User: One arginine on this membrane-binding protein from Leptospira has a tryptophan, an aspartate and another arginine of a 71-residue minibinder as neighbours.

Target: MKFYLLSICFLLIACDPARVASTDPSITRNGRIVFYRGEKFYGLLESKAEELRIVRVTSYKNGLPDGIEKDVHSNGQVLAEREFSAGKKIGTHLGWFPDGKKRFHNEYSEGQFHGPQWEWRNSGSLYSYAKFDHGKVIGKKMWRENGQIYMNFVIYQGRAYGMTGGKLCSQIRGNEDGNTILF

Starting binder: MFSFDDDKDWIDLAFKPKLAKIGKEAGKILYEKNDKEKAEKILKELGFSERQRARMMDLAFLFMEAMKELE

In silico complex, binder last:
Amino acid sequence: MKFYLLSICFLLIACDPARVASTDPSITRNGRIVFYRGEKFYGLLESKAEELRIVRVTSYKNGLPDGIEKDVHSNGQVLAEREFSAGKKIGTHLGWFPDGKKRFHNEYSEGQFHGPQWEWRNSGSLYSYAKFDHGKVIGKKMWRENGQIYMNFVIYQGRAYGMTGGKLCSQIRGNEDGNTILF
Amino acid sequence: MFSFDDDKDWIDLAFKPKLAKIGKEAGKILYEKNDKEKAEKILKELGFSERQRARMMDLAFLFMEAMKELE
Repeated sequence: MKFYLLSICFLLIACDPARVASTDPSITRNGRIVFYRGEKFYGLLESKAEELRIVRVTSYKNGLPDGIEKDVHSNGQVLAEREFSAGKKIGTHLGWFPDGKKRFHNEYSEGQFHGPQWEWRNSGSLYSYAKFDHGKVIGKKMWRENGQIYMNFVIYQGRAYGMTGGKLCSQIRGNEDGNTILF
Repeated sequence: MFSFDDDKDWIDLAFKPKLAKIGKEAGKILYEKNDKEKAEKILKELGFSERQRARMMDLAFLFMEAMKELE
């Protein structure tokens, strides 16, 4: 009993996941799989875009991204936060400009866009809003810097209705005022 | 020519060497000349779509800000 408890406590006190630089000579790749010292990587991989002063830390399990990835600027601002499972994007992905304004909000399932997607300009104005169903766009709106909508369409029964590209367009049919049917 | 999916954010582009080089050159134009129109024109001439240019311009602004910090 005591030896089992000591062994269990020793195993349960296992070190925190290793934090390893992507430039570490013991990091190798075979396709998408990352290895560290010859084994599939478990831990945190640190990559740097040094000229931009951005540090990326990615959680790995079984040699693939799994858990959270963060991009952080040297001023302390989080620029991006992403979620992975077995190398695929899942859940909510968020991005910010260096001044802390939102840049993107994307929703993923099984590596594909699924649900609402938002993007903003550095001015703070909304650039785009889209809805996806397992990687297929089902509706999209886009605005010019001045707030004028120039893309506003839905996909219904395999056909696009509305306005694409800021002008009346015969390639994707909808009503002439560009109103969405299913927003 | 240049291929990146709509699901790539502008920070992810900073970790792609060819795109980072282009973003840096565009950022240099912004930093040295304060000429956004010229930077965008160069991206257009390289074959970036309007959406791709928006993302590349965000990357270029990051490089411009980094260059200011070195001064």

What surrounds that arginine?

Reply: It is target Arg103, on a surface made mostly of strands, where charged side chains mingle with hydrophobic ones. The binder meets this surface through its opening loop and helices 1, 2 and 4. All structures and binding outcomes here are computed predictions, not measurements.

User: What does changing binder phenylalanine 63 to leucine do?

Reply: Computed binding goes down sharply. Phe63, in helix 4, rests against target Leu52, and with leucine the binder has no reliable placement. Hydrophobic character alone seems insufficient.

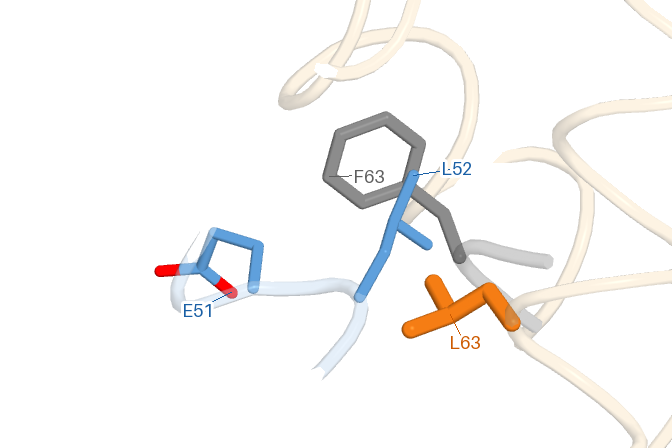
Phenylalanine 63 to leucine, with the old side chain gray, the new one orange, and target Glu51 and Leu52 blue. Here and below, any dashes link polar atoms that lie close in one sampled model; the discussion ignores those that don't recur across predictions.

User: And phenylalanine 63 to methionine?

Reply: It scores far below the start, which remains the working design. Methionine is flexible, yet the binding mode is again uncertain, suggesting that target Leu52 is better served by a broad, rigid ring.

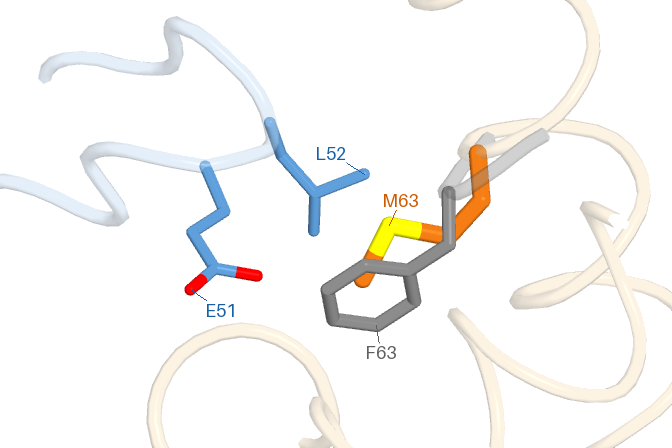
Phenylalanine 63 to methionine, beside target Glu51 and Leu52.

User: What about isoleucine 11 to tyrosine, in helix 1?

Reply: Computed binding is essentially unchanged. Ile11 lies against target Asp71 and Leu79. Tyrosine keeps Leu79 and trades Asp71 for target Trp96, packing against it and hydrogen bonding to its backbone. The exchange appears even, and isoleucine stays.

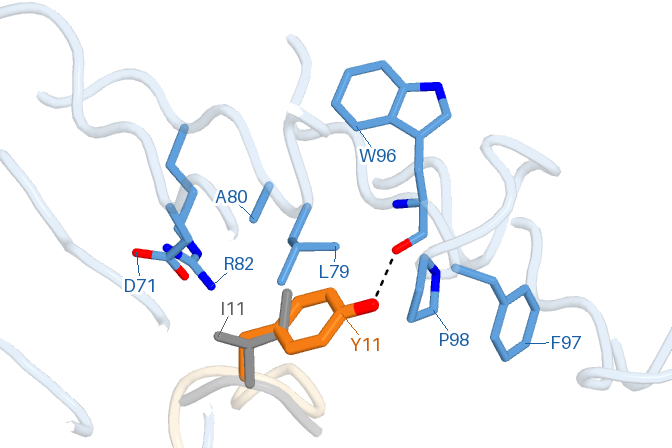
Isoleucine 11 to tyrosine, among target Asp71, Leu79 and Trp96.

User: How does lysine 24 to tyrosine fare?

Reply: The substitution is computed to be strongly unfavorable. From helix 2, Lys24 lies along target Glu51 and forms a salt bridge with it. Tyrosine cannot supply that charge, and no dependable complex emerges.

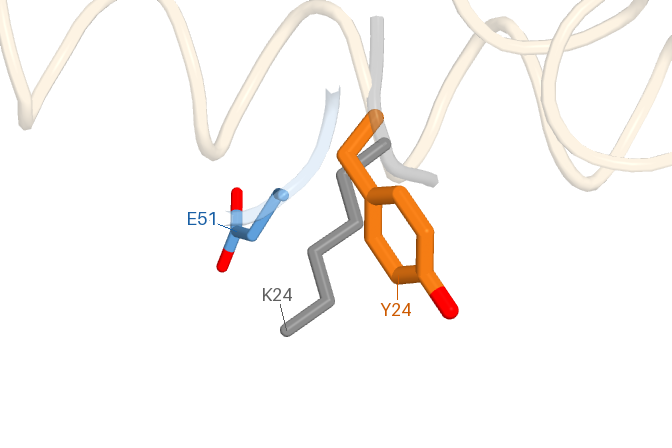
Lysine 24 to tyrosine, beside target Glu51.

User: And phenylalanine 15 to lysine?

Reply: This scores far below the working design. Phe15, in helix 1, nestles among target Ser47, Lys48, Ala49, Ile54 and Arg56. Lysine leaves the docking unresolved, plausibly because it fills this patch poorly and brings positive charge toward Lys48 and Arg56.

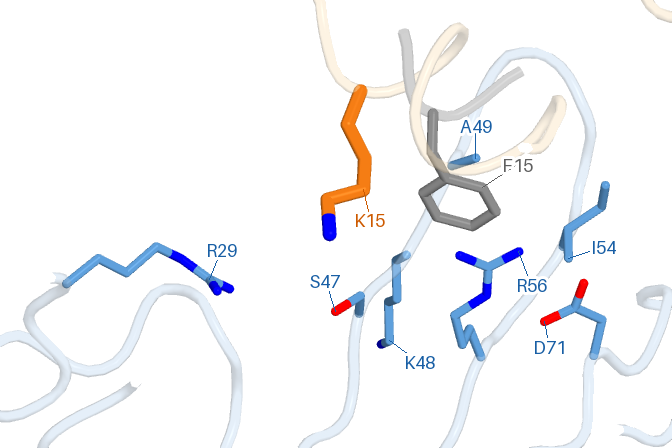
Phenylalanine 15 to lysine, among target Ser47, Lys48, Ala49, Ile54 and Arg56.

User: What happens with leucine 59 to phenylalanine?

Reply: Computed binding goes down. Leu59, in helix 4, only grazes target Leu52, and phenylalanine finds no lasting partner. The binder shifts, gaining salt bridges to target Arg103 and Arg53, while its Asp9, Trp10 and Ile11 lose packing against target Phe104, Arg103 and Asp71, respectively. The larger ring may not fit the original seating.

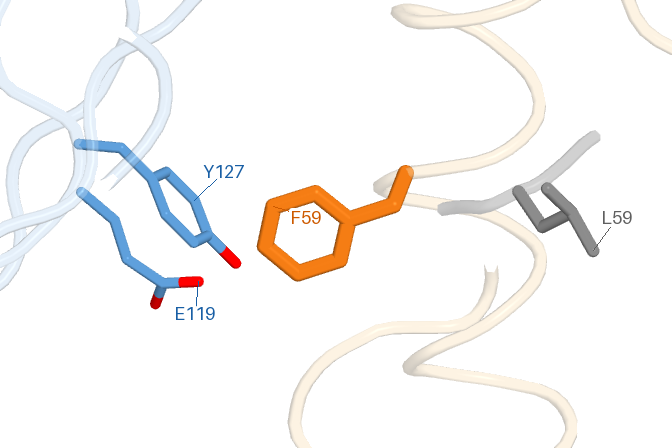
Leucine 59 to phenylalanine, with the old binder laid onto the new pose and target Glu119 and Tyr127 shown.

User: What about aspartate 12 to asparagine?

Reply: That step is computed to be highly unfavorable. Asp12, in helix 1, forms a salt bridge with target Arg56, and the variant has no clear binding position. Asparagine is nearly the same size, so the charge is probably what matters.

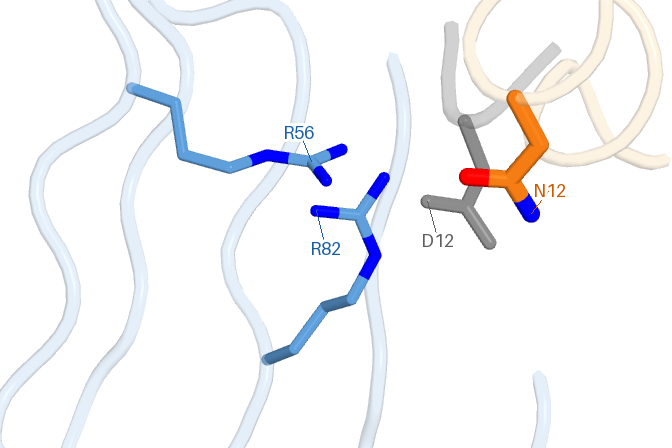
Aspartate 12 to asparagine, laid onto the earlier pose beside target Arg56 and Arg82.

User: And lysine 24 to leucine?

Reply: Computed binding drops steeply. Leucine can mimic lysine's hydrocarbon stem but cannot form its salt bridge with target Glu51, and the binder's placement becomes doubtful.

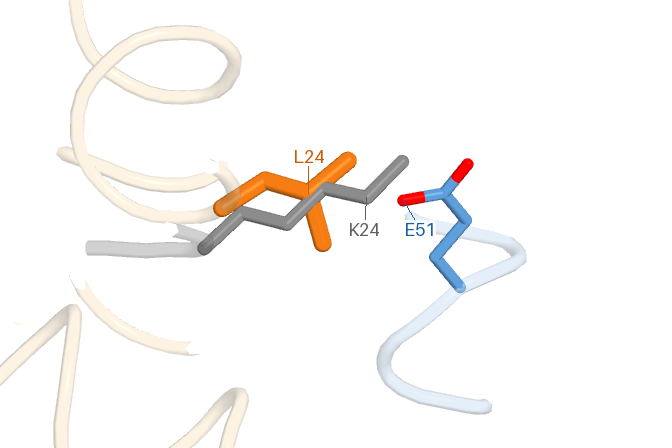
Lysine 24 to leucine, beside target Glu51.

User: How about lysine 24 to histidine?

Reply: It also scores far below the working design, with no settled complex. Histidine is shorter and mostly neutral. Together, the substitutions here suggest that target Glu51 needs a positive charge with enough reach.

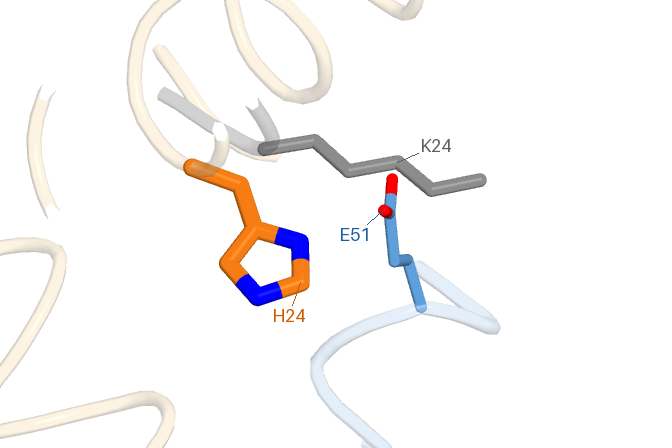
Lysine 24 to histidine, beside target Glu51.

User: Suppose one step combines aspartate 6 to tryptophan, aspartate 7 to valine, tryptophan 10 to glutamine and glutamate 50 to tryptophan?

Reply: Computed binding goes far down. In the working design, loop residue Asp7 leans on target Phe113, which Asp6 only brushes. Trp10, in helix 1, covers target Leu79 and Arg103, while Glu50, in helix 4, has no stable partner. The variant cannot be placed reliably. Losing the Trp10 ring is a plausible cause, but the effects cannot be separated.

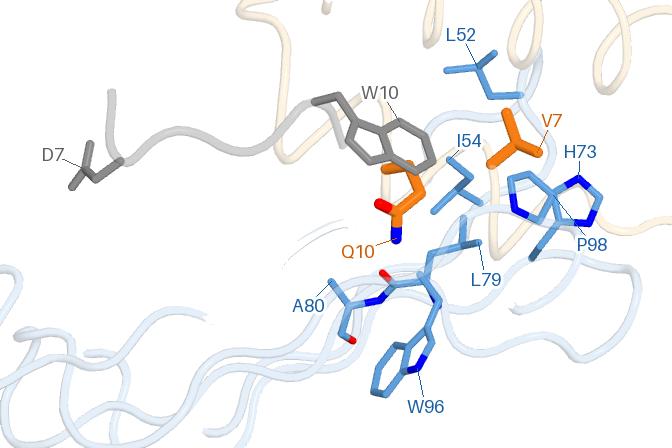
Tryptophan 10 to glutamine and aspartate 7 to valine, laid onto the earlier pose with target Leu79, Trp96 and Pro98.

User: What does alanine 66 to isoleucine do?

Reply: It scores below the working design. Ala66, in helix 4, skims target Glu51, Leu52 and Arg53. Isoleucine presses against target Leu52, Arg53 and His73, but despite gains elsewhere, binder Lys24 and Phe63 lose their packing on target Glu51 and Leu52. The added bulk may displace more valuable contacts.

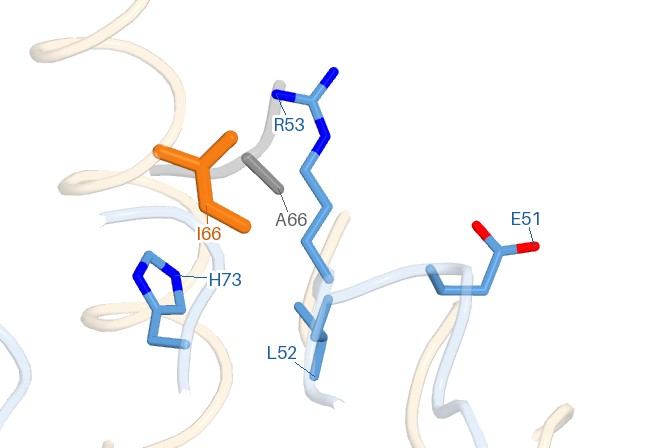
Alanine 66 to isoleucine, among target Glu51, Leu52, Arg53 and His73.

User: And phenylalanine 61 to glutamine?

Reply: Computed binding goes up sharply, and this becomes the working design. Neither side chain at this helix 4 position holds a steady contact with the target, so direct contacts do not explain the gain. Elsewhere, binder Asp7 adds a backbone hydrogen bond to target Lys89, and binder Trp10 and Leu62 reach target Pro98 and Leu52, respectively. The effect may lie in how the binder's helices settle.

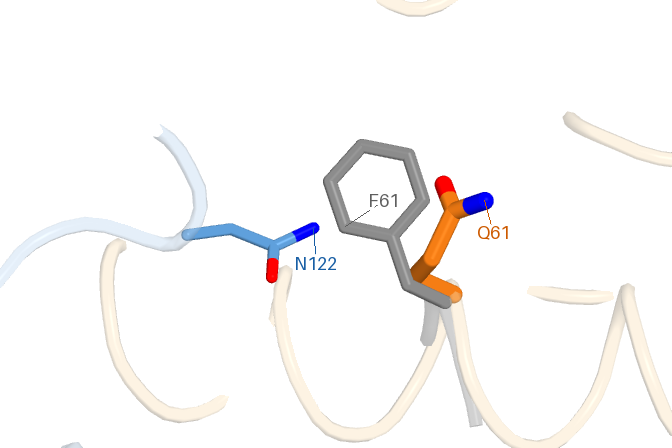
Phenylalanine 61 to glutamine, with target Asn122.

User: What about aspartate 6 to phenylalanine, tryptophan 10 to isoleucine, arginine 55 to asparagine and glutamate 69 to tyrosine together?

Reply: The set scores far below the new working design. Trp10 spans target Phe97, Pro98, Arg103 and Phe104, whereas isoleucine keeps only Arg103. In helix 4, Asn55 gives up the salt bridge to target Glu119, and Tyr69 the one to target Arg53. Binder Phe6 finds no steady partner. The binder also shifts, breaking salt bridges made by its Asp12, Arg51 and Asp58. No single substitution can be blamed.

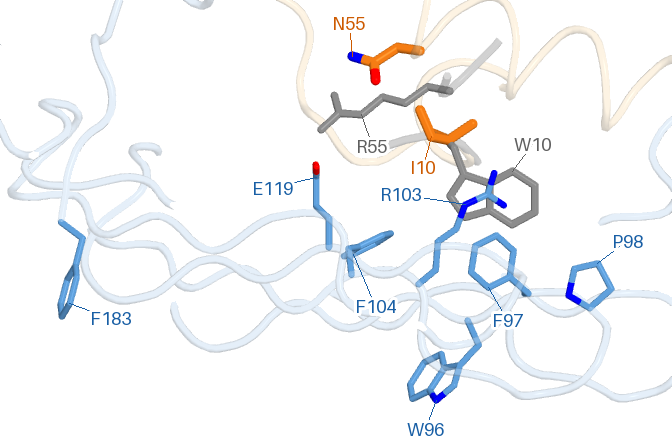
Tryptophan 10 to isoleucine and arginine 55 to asparagine, with target Phe97, Pro98, Arg103, Phe104 and Glu119.

User: And serine 49 to aspartate, arginine 51 to glutamate, arginine 55 to lysine and phenylalanine 63 to leucine?

Reply: This combination is computed to be very unfavorable, with no trustworthy docking. Binder Ser49, in a loop, has no regular target contact, but Arg51 and Arg55 both pair with target Glu119, and Phe63 meets target Leu52. Leu63 is costly by itself in the starting design, so it may contribute here.

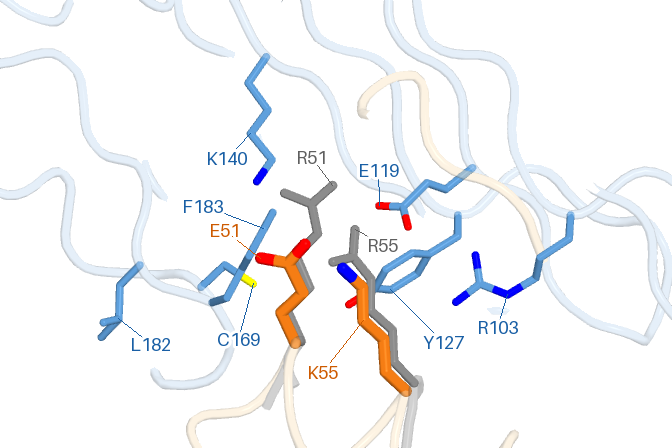
Arginine 51 to glutamate and arginine 55 to lysine, laid onto the earlier pose with target Arg103, Glu119, Tyr127 and Lys140.

User: How does arginine 55 to methionine fare alone?

Reply: It scores above the working design and is carried forward with Gln61. Arg55 pairs with target Glu119 but also sits near the positive target Arg103, and methionine touches both only lightly. Binder Arg51 also ceases to crowd target Lys140. In this setting, relief of repulsion may outweigh the lost salt bridge.

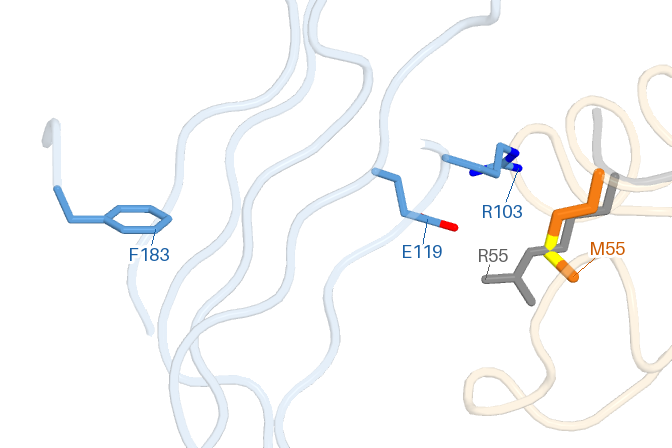
Arginine 55 to methionine, beside target Arg103 and Glu119.

User: And arginine 51 to glutamate alone?

Reply: Computed binding goes down, so arginine stays. From helix 4, binder Arg51 both packs and pairs with target Glu119, while glutamate engages nothing consistently. New salt bridges from the opening loop to target Lys89 apparently fail to compensate.

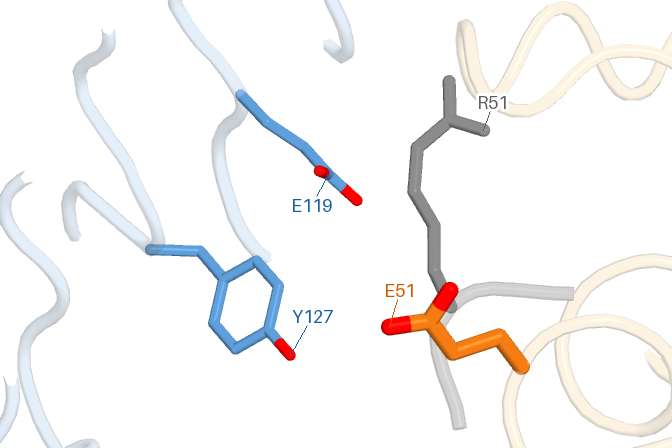
Arginine 51 to glutamate, with target Glu119 and Tyr127.

User: What about isoleucine 11 to threonine, arginine 51 to glutamate, methionine 55 to arginine and leucine 70 to asparagine?

Reply: Together they are computed to be favorable, and all are kept. Thr11 retains isoleucine's contact with target Leu79 and adds hydrogen bonds to target Asp71 and Arg82. Binder Glu51 now forms a salt bridge with target Lys140 and lies against target Tyr127 and Met142, although it is near the like-charged Glu119. Arg55 takes over the pairing with Glu119, while again neighbouring target Arg103. In helix 4, Asn70 hydrogen bonds to target Arg53, which leucine hardly reaches.

Arg55 may help accommodate the new glutamate by offsetting the nearby negative charge, but no substitution can take the credit alone.

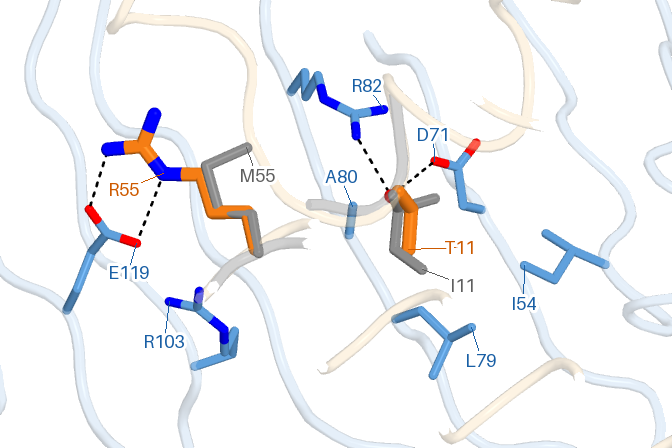
Isoleucine 11 to threonine and methionine 55 to arginine, with target Asp71, Leu79, Arg82, Arg103 and Glu119.

User: Which design ranks highest overall?

Reply: That one, which scores far above the start and differs from it by Thr11, Glu51, Gln61 and Asn70.

Final binder: MFSFDDDKDWTDLAFKPKLAKIGKEAGKILYEKNDKEKAEKILKELGFSEEQRARMMDLAQLFMEAMKENE

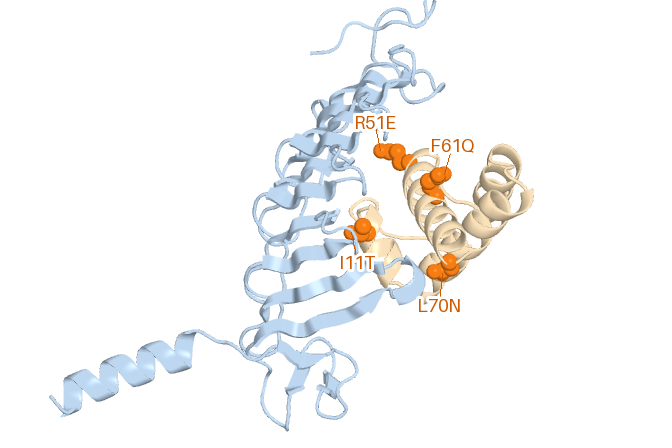
The final complex, with the target pale blue, the binder pale orange and the side chains that differ from the start as orange spheres.

User: What does this target want from a binder?

Reply: The predictions favor aromatic rings at binder Phe15, on the patch around target Ile54, and at Phe63, against target Leu52. They also favor a negative Asp12 facing target Arg56 and a long, positive Lys24 facing target Glu51. Binder Trp10 and Asp58 meet target Arg103, and binder Glu69 pairs with target Arg53, though none is changed in isolation.

Glutamine is preferred to phenylalanine at binder position 61. Positions 51 and 55 are best chosen together: methionine at 55 suits Arg51, while Glu51 with Arg55 scores well alongside the small, polar Thr11 and Asn70.

The predictions argue against removing the rings at binder positions 15 and 63, neutralizing 12 or 24, or adding bulk at 59 or 66, where new contacts come at the expense of existing ones.